Biochemist: The target is a MarR family DNA-binding transcriptional regulator: MLDLNQTSQQRLVMETFFFGYQAFTAKADDMLARRGLSRVHQRILFFIAREPGLSNKALLEVLNVSKQALNIPLRQLLEMQLVAMETDAADKRKRRLSLTRGGAALEQTLRREQMRLVQAALASAGADAAEGWLAFNQALAGRQESETESQDSSSPSVDS

The starting design is a 93-residue minibinder: MEKYSEKEKELLRIFLQIARDGGFDDELFAQVDKLGVSLESMEKVVKRVVKEVGGKNKALNLADFLYELSYDAPSKKMRKVAKKAYKELEKKL

Predicted complex (target, then binder):
Amino acid sequence: MLDLNQTSQQRLVMETFFFGYQAFTAKADDMLARRGLSRVHQRILFFIAREPGLSNKALLEVLNVSKQALNIPLRQLLEMQLVAMETDAADKRKRRLSLTRGGAALEQTLRREQMRLVQAALASAGADAAEGWLAFNQALAGRQESETESQDSSSPSVDS
Amino acid sequence: MEKYSEKEKELLRIFLQIARDGGFDDELFAQVDKLGVSLESMEKVVKRVVKEVGGKNKALNLADFLYELSYDAPSKKMRKVAKKAYKELEKKL
């Protein structure tokens, strides 16, 4: 039972986010680095896989990054033929993004590796941990969305 | 010609395609497992593919497949063979 009026419990919450995320990304980061890629590339691959045909504008919005922060990584993925881009038939100013077969395979390899870690962690943590994790993170993400609508955008990714 | 068994020739064809194309279907895990090749045969074929494709990114495509095969192959024997082959290839990349 967490008592968030205690400083030690506050620090525990922050540490578990930090170390959990560090573990979650370690092997995937290594796999990406071998290709000269980083976490931002994986995030791009992930969201395009989630919604094939995603526009550049929609990608900027979901990543919550500047255009400058997106353009270089996206161009790298295009040059490596992991992402494909085509002009929208109705509006040639719109660009539609999809994964190539190679891009889909890389996204899948990274995602499956991270899911193996999650599956092992949930098996150790107990049967209800998955439901609790989802409920907590969805509630947290909902509060961040409300705050950013009134002021500035921030990256949806958590780094420590 | 070369001293490759029929199973090794089939594996060579599959692995060359994976390295060159960068993609694979999950059906390939069962197909490779069914060949039942030894570690010696697997490493022989991997070495030939890496030499033939000649590029780091193409070798990484094969490494990623071997990594997934080490978890998803139906048989424990193939999972162990794939893990060892992956580790040897990883050292060279």

How does it sit?

Structural biologist: The structures are computed, and the effects on binding, however reasonable, are predictions without measurements. The binder lays helix 4 across a helical, arginine-rich face. Its Leu60, Asn61 and Asp64 gather around target Arg35, Tyr67 rests against target Lys27, Met31 and Glu113, and Tyr71 meets target Arg116. Binder Asp26 and Glu68 form salt bridges with target Arg112, while Tyr86 and Glu90, on helix 5, reach target Lys27.

Biochemist: What happens with glutamine 17 to tyrosine, lysine 56 to tyrosine and asparagine 61 to aspartate?

Structural biologist: The variant scores far below the parent, the best design so far. Of these residues, only Asn61 has a firm contact in the parent, a hydrogen bond to target Arg35. The variant cannot be placed reliably, and no single edit can be blamed.

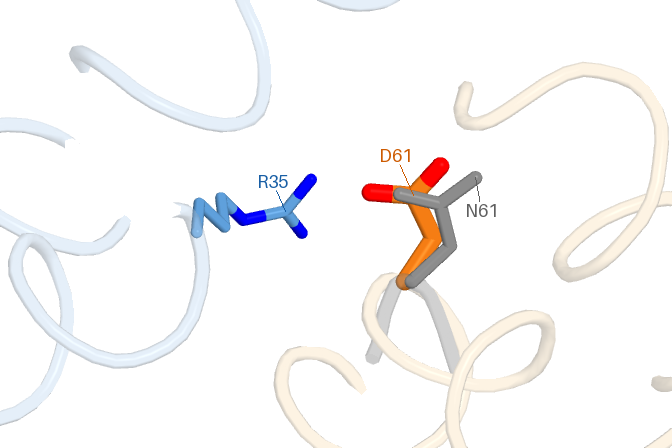
Asparagine 61 to aspartate, overlaid on the parent's pose by target Arg35, with the old side chain gray, the new orange and target residues blue. Only one of the repeated predictions is pictured each time, with dashes for its possible hydrogen bonds; some don't hold up in repeat predictions, and the text doesn't count them.

Biochemist: And aspartate 64 to glutamate?

Structural biologist: It is predicted to weaken binding sharply. Asp64, on helix 4, pairs with target Arg35 and touches Thr109; with glutamate, the binder's position becomes uncertain. The charge is unchanged, so the extra methylene probably fits poorly.

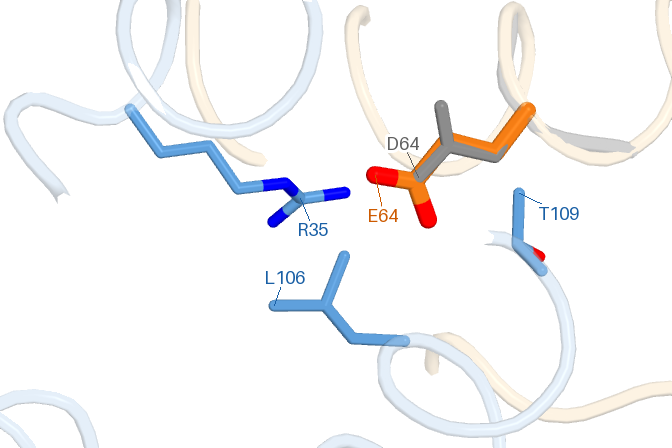
Aspartate 64 to glutamate, overlaid on the parent's pose by target Arg35, Leu106 and Thr109.

Biochemist: Tyrosine 71 to arginine, aspartate 72 to serine and glutamate 90 to arginine?

Structural biologist: The predicted effect is strongly negative, and no dependable arrangement emerges. In the parent, Tyr71 leans on target Arg116, and Glu90 bridges to target Lys27 and Arg34. Adding arginines and removing acids plausibly creates repulsion at this basic surface.

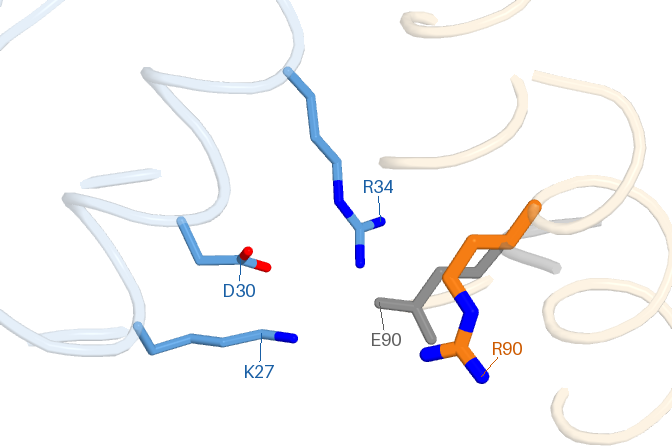
Glutamate 90 to arginine, with target Lys27, Asp30 and Arg34.

Biochemist: What about tyrosine 71 to lysine?

Structural biologist: That variant is less likely to bind, by the model. Lysine still touches target Arg116, but a flexible cation presumably suits it less than an aromatic ring. Binder Glu68 also trades target Thr109 for Arg116, approaching the like-charged Glu113.

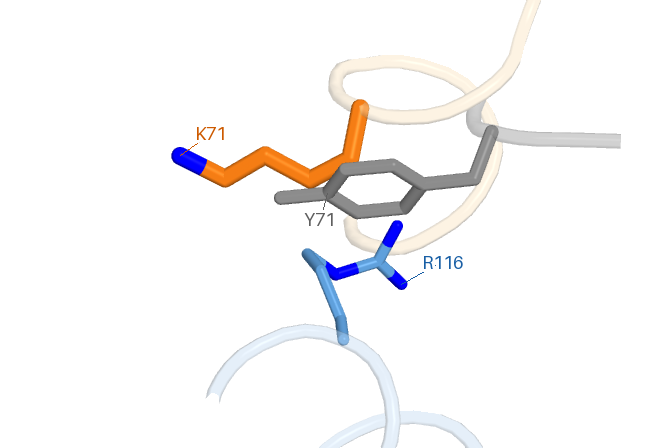
Tyrosine 71 to lysine, with target Arg116.

Biochemist: Phenylalanine 29 to isoleucine, asparagine 61 to leucine and tyrosine 86 to lysine?

Structural biologist: Together they are predicted to diminish binding greatly. Position 29 gives up a faint contact with target Arg112, Leu61 cannot keep the hydrogen bond to target Arg35, and Lys86 loses the one to target Lys27. Binder Tyr67 and Glu90 also leave that lysine. These losses may outweigh new contacts elsewhere.

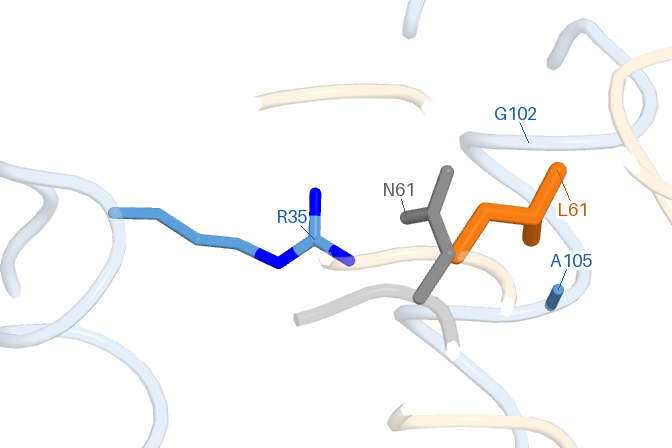
Asparagine 61 to leucine, with target Arg35, Gly102 and Ala105.

Biochemist: Lysine 56 to glutamate, aspartate 64 to serine and tyrosine 67 to aspartate?

Structural biologist: This scores far below the parent, without a trustworthy placement. Lys56 only grazes target Arg34, but serine cannot replace Asp64's salt bridge, and Asp67 would put an acid where a ring meets target Met31 and Glu113. Either could be costly.

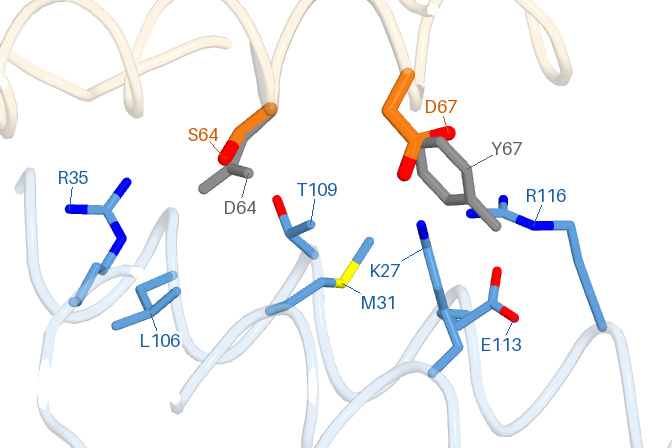
Tyrosine 67 to aspartate and aspartate 64 to serine, overlaid on the parent's pose by target Lys27, Met31, Arg35 and Glu113.

Biochemist: Glutamate 68 to threonine?

Structural biologist: Predicted binding is about unchanged, so the parent stays. Glu68's hydrogen bond to target Thr109 and salt bridge to Arg112 give way to a marginal contact with that arginine. They appear dispensable, or are offset as binder Asp21 reaches target Arg101 and Tyr67 hydrogen-bonds to target Arg116.

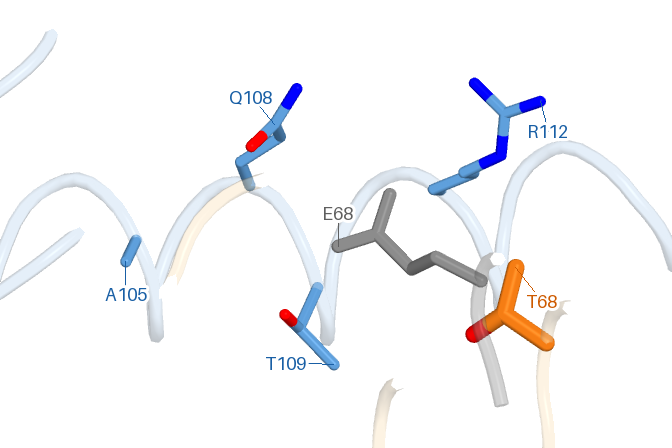
Glutamate 68 to threonine, with target Thr109 and Arg112.

Biochemist: Asparagine 61 to leucine, tyrosine 67 to phenylalanine and glutamate 90 to aspartate?

Structural biologist: By the model, this variant is much less likely to bind. The edits remove groups that hydrogen-bond to target Arg35 and Glu113, and shorten the acid reaching target Lys27 and Arg34. With the complex poorly defined, their separate costs are unknown.

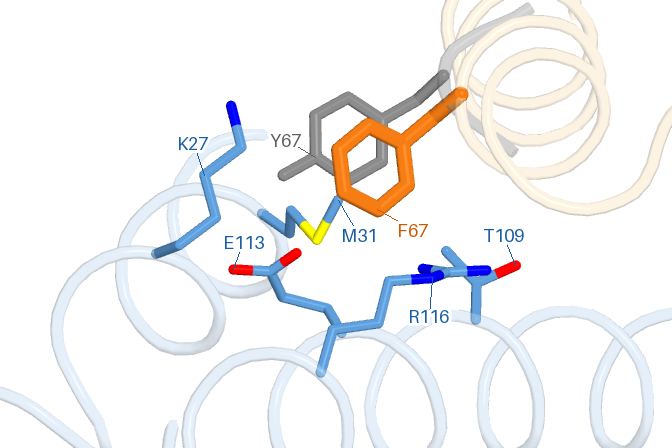
Tyrosine 67 to phenylalanine, with target Lys27, Met31 and Glu113.

Biochemist: Phenylalanine 24 to valine, alanine 63 to leucine and aspartate 72 to glutamate?

Structural biologist: These are predicted to strengthen binding, and the variant becomes the parent. Phe24, in a loop, only skims the target, whereas Val24 nestles against target Thr109 and Arg112 and makes a backbone hydrogen bond to Gln108. Leu63 reaches target Arg34, which alanine does not, while position 72 stays peripheral. Closer packing may explain the gain, though no edit is isolated. Binder Glu68 now lies against target Glu113, and Tyr67 loses its hydrogen bond there.

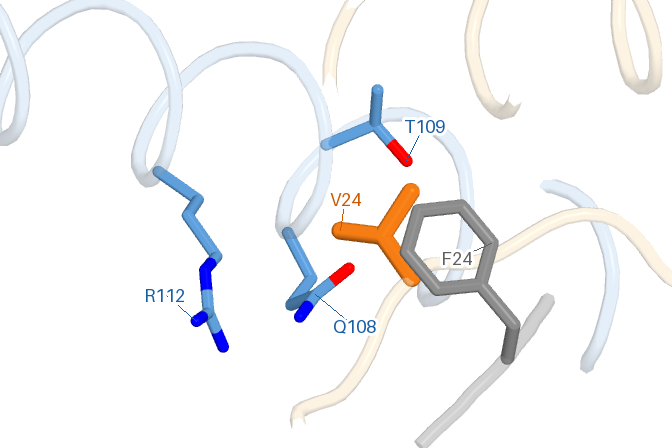
Phenylalanine 24 to valine, with the old binder overlaid on the new pose by target Gln108, Thr109 and Arg112.

Biochemist: How does aspartate 64 to glutamate fare in this parent?

Structural biologist: The predicted effect is again strongly negative. Asp64 here touches target Met31 while pairing with Arg35, and lengthening it leaves the docking unresolved. Side-chain length seems to matter in both backgrounds.

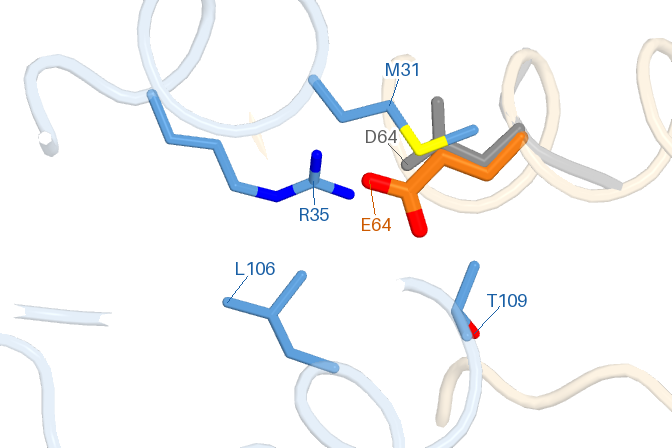
Aspartate 64 to glutamate, overlaid on the parent's pose by target Met31 and Arg35.

Biochemist: Glutamate 72 to lysine?

Structural biologist: It scores below the parent. Glu72, on helix 4, only brushes target Arg112 and Arg116, but lysine brings a like charge near Arg112, and binder Val24 loses its packing against target Thr109 and Arg112. Repulsion probably unsettles this edge.

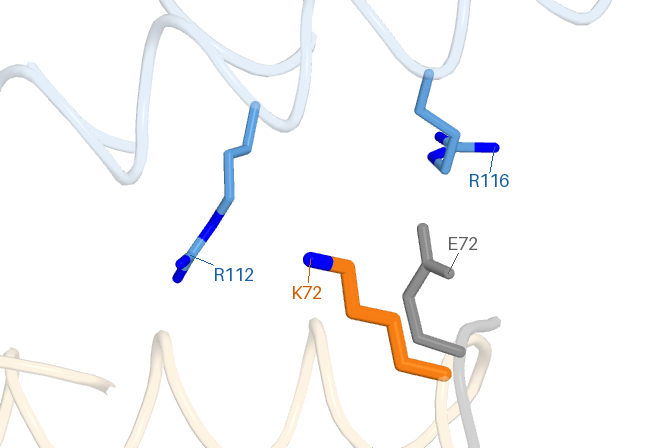
Glutamate 72 to lysine, with target Arg112 and Arg116.

Biochemist: Leucine 60 to lysine, aspartate 64 to glutamate and glutamate 68 to histidine?

Structural biologist: The combination is predicted to weaken binding severely, and its position is unclear. Lys60 would put a cation where leucine contacts target Arg34 and Arg35. Glu64 is already costly alone, so we learn little about histidine beside target Glu113.

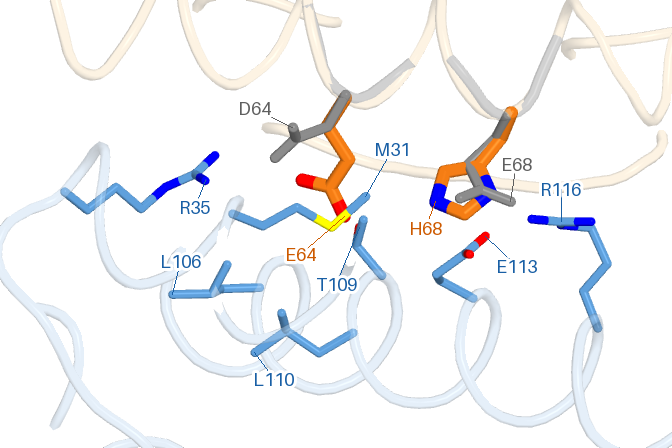
Glutamate 68 to histidine and aspartate 64 to glutamate, overlaid on the parent's pose by target Met31, Arg35 and Glu113.

Biochemist: Leucine 60 to phenylalanine, leucine 63 to phenylalanine and tyrosine 71 to alanine?

Structural biologist: The variant scores far below the parent and has no convincing fit. Rings may crowd target Arg34, where both leucines rest, while alanine removes the ring against target Arg116.

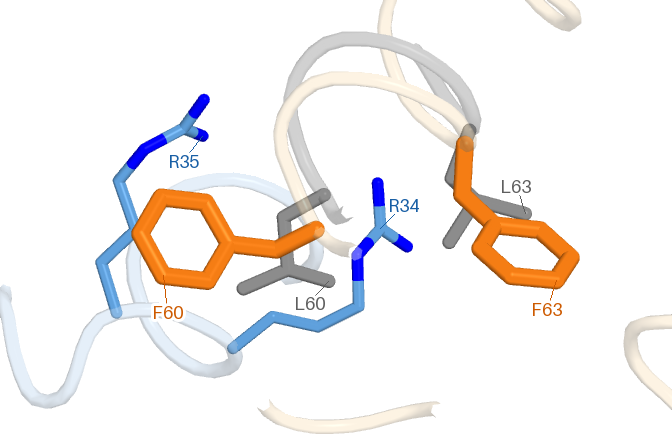
Leucine 60 to phenylalanine and leucine 63 to phenylalanine, with target Arg34 and Arg35.

Biochemist: Leucine 60 to arginine?

Structural biologist: That is predicted to diminish binding drastically. Leucine lies against target Arg34 and Arg35, whose side chains offer hydrocarbon stretches for packing. Arginine gives no reliable complex, plausibly because those neighbors repel it.

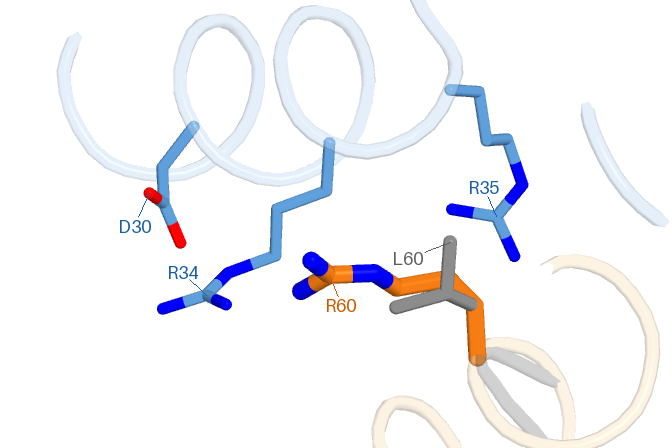
Leucine 60 to arginine, overlaid on the parent's pose by target Asp30, Arg34 and Arg35.

Biochemist: Glutamate 68 to alanine?

Structural biologist: It is predicted to boost binding and is carried forward. Glu68 presses against target Glu113, acid against acid, whereas alanine makes no lasting contact. Binder Tyr67 now settles against target Met31 and Glu113, and Glu72 bridges to target Arg112. Relieved repulsion is a likely reason. Threonine's neutral result comes from the earlier parent, which lacks this clash.

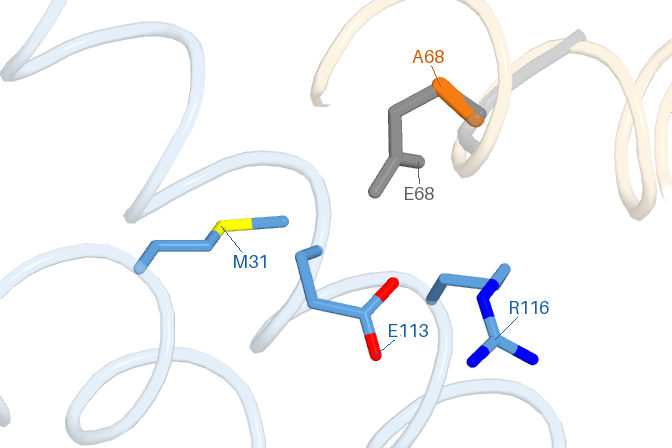
Glutamate 68 to alanine, with target Met31, Glu113 and Arg116.

Biochemist: Aspartate 26 to tryptophan, glutamate 90 to tryptophan and leucine 93 to glutamine?

Structural biologist: The predicted effect is large and negative. Trp26 loses the salt bridge to target Arg112, and Trp90 touches target Arg34 without the charge pairing. Position 93 remains marginal. Bulk apparently substitutes poorly for these acids.

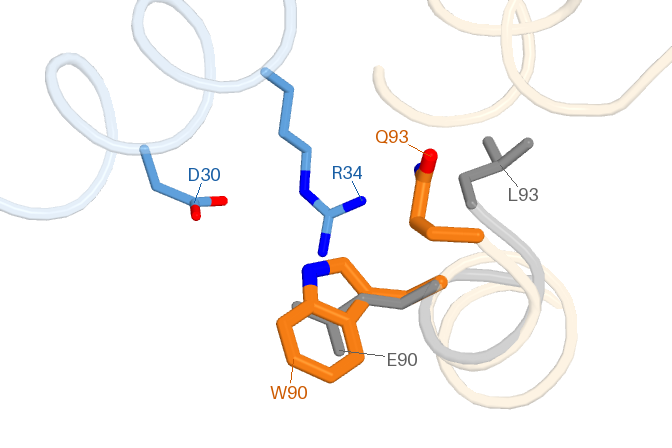
Glutamate 90 to tryptophan and leucine 93 to glutamine, with target Asp30 and Arg34.

Biochemist: Which design comes out best?

Structural biologist: The one with Val24, Leu63, Ala68 and Glu72, which scores far above the start and has a confidently modelled interface: MEKYSEKEKELLRIFLQIARDGGVDDELFAQVDKLGVSLESMEKVVKRVVKEVGGKNKALNLLDFLYALSYEAPSKKMRKVAKKAYKELEKKL

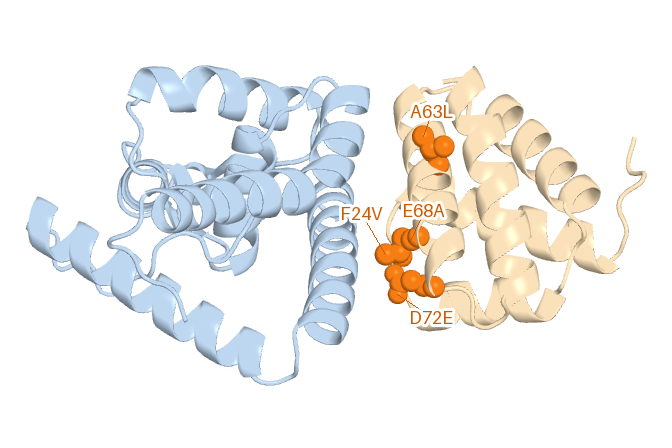
The final complex, with the target pale blue, the binder pale orange and side chains differing from the start as orange spheres.

Biochemist: So what does this target want?

Structural biologist: The predictions favor acids facing its arginines, with uncharged packing between them. The clearest preferences are binder Asp64, short and acidic, at target Arg35, Leu60 against target Arg34 and Arg35, and an aromatic Tyr71 at target Arg116. Binder Asp26 and Glu72 pair with target Arg112, Asp21 with Arg101, and Glu90 with Arg34.

With support only from combined edits, the predictions also favor binder Val24 and Leu63 for close packing, Tyr67 across target Lys27, Met31 and Glu113, and hydrogen bonds from Asn61 and Tyr86. They argue for a small, neutral residue at binder position 68, and against lengthening Asp64, crowding target Glu113 with an acid, or placing positive charges at binder positions 60, 71 and 72.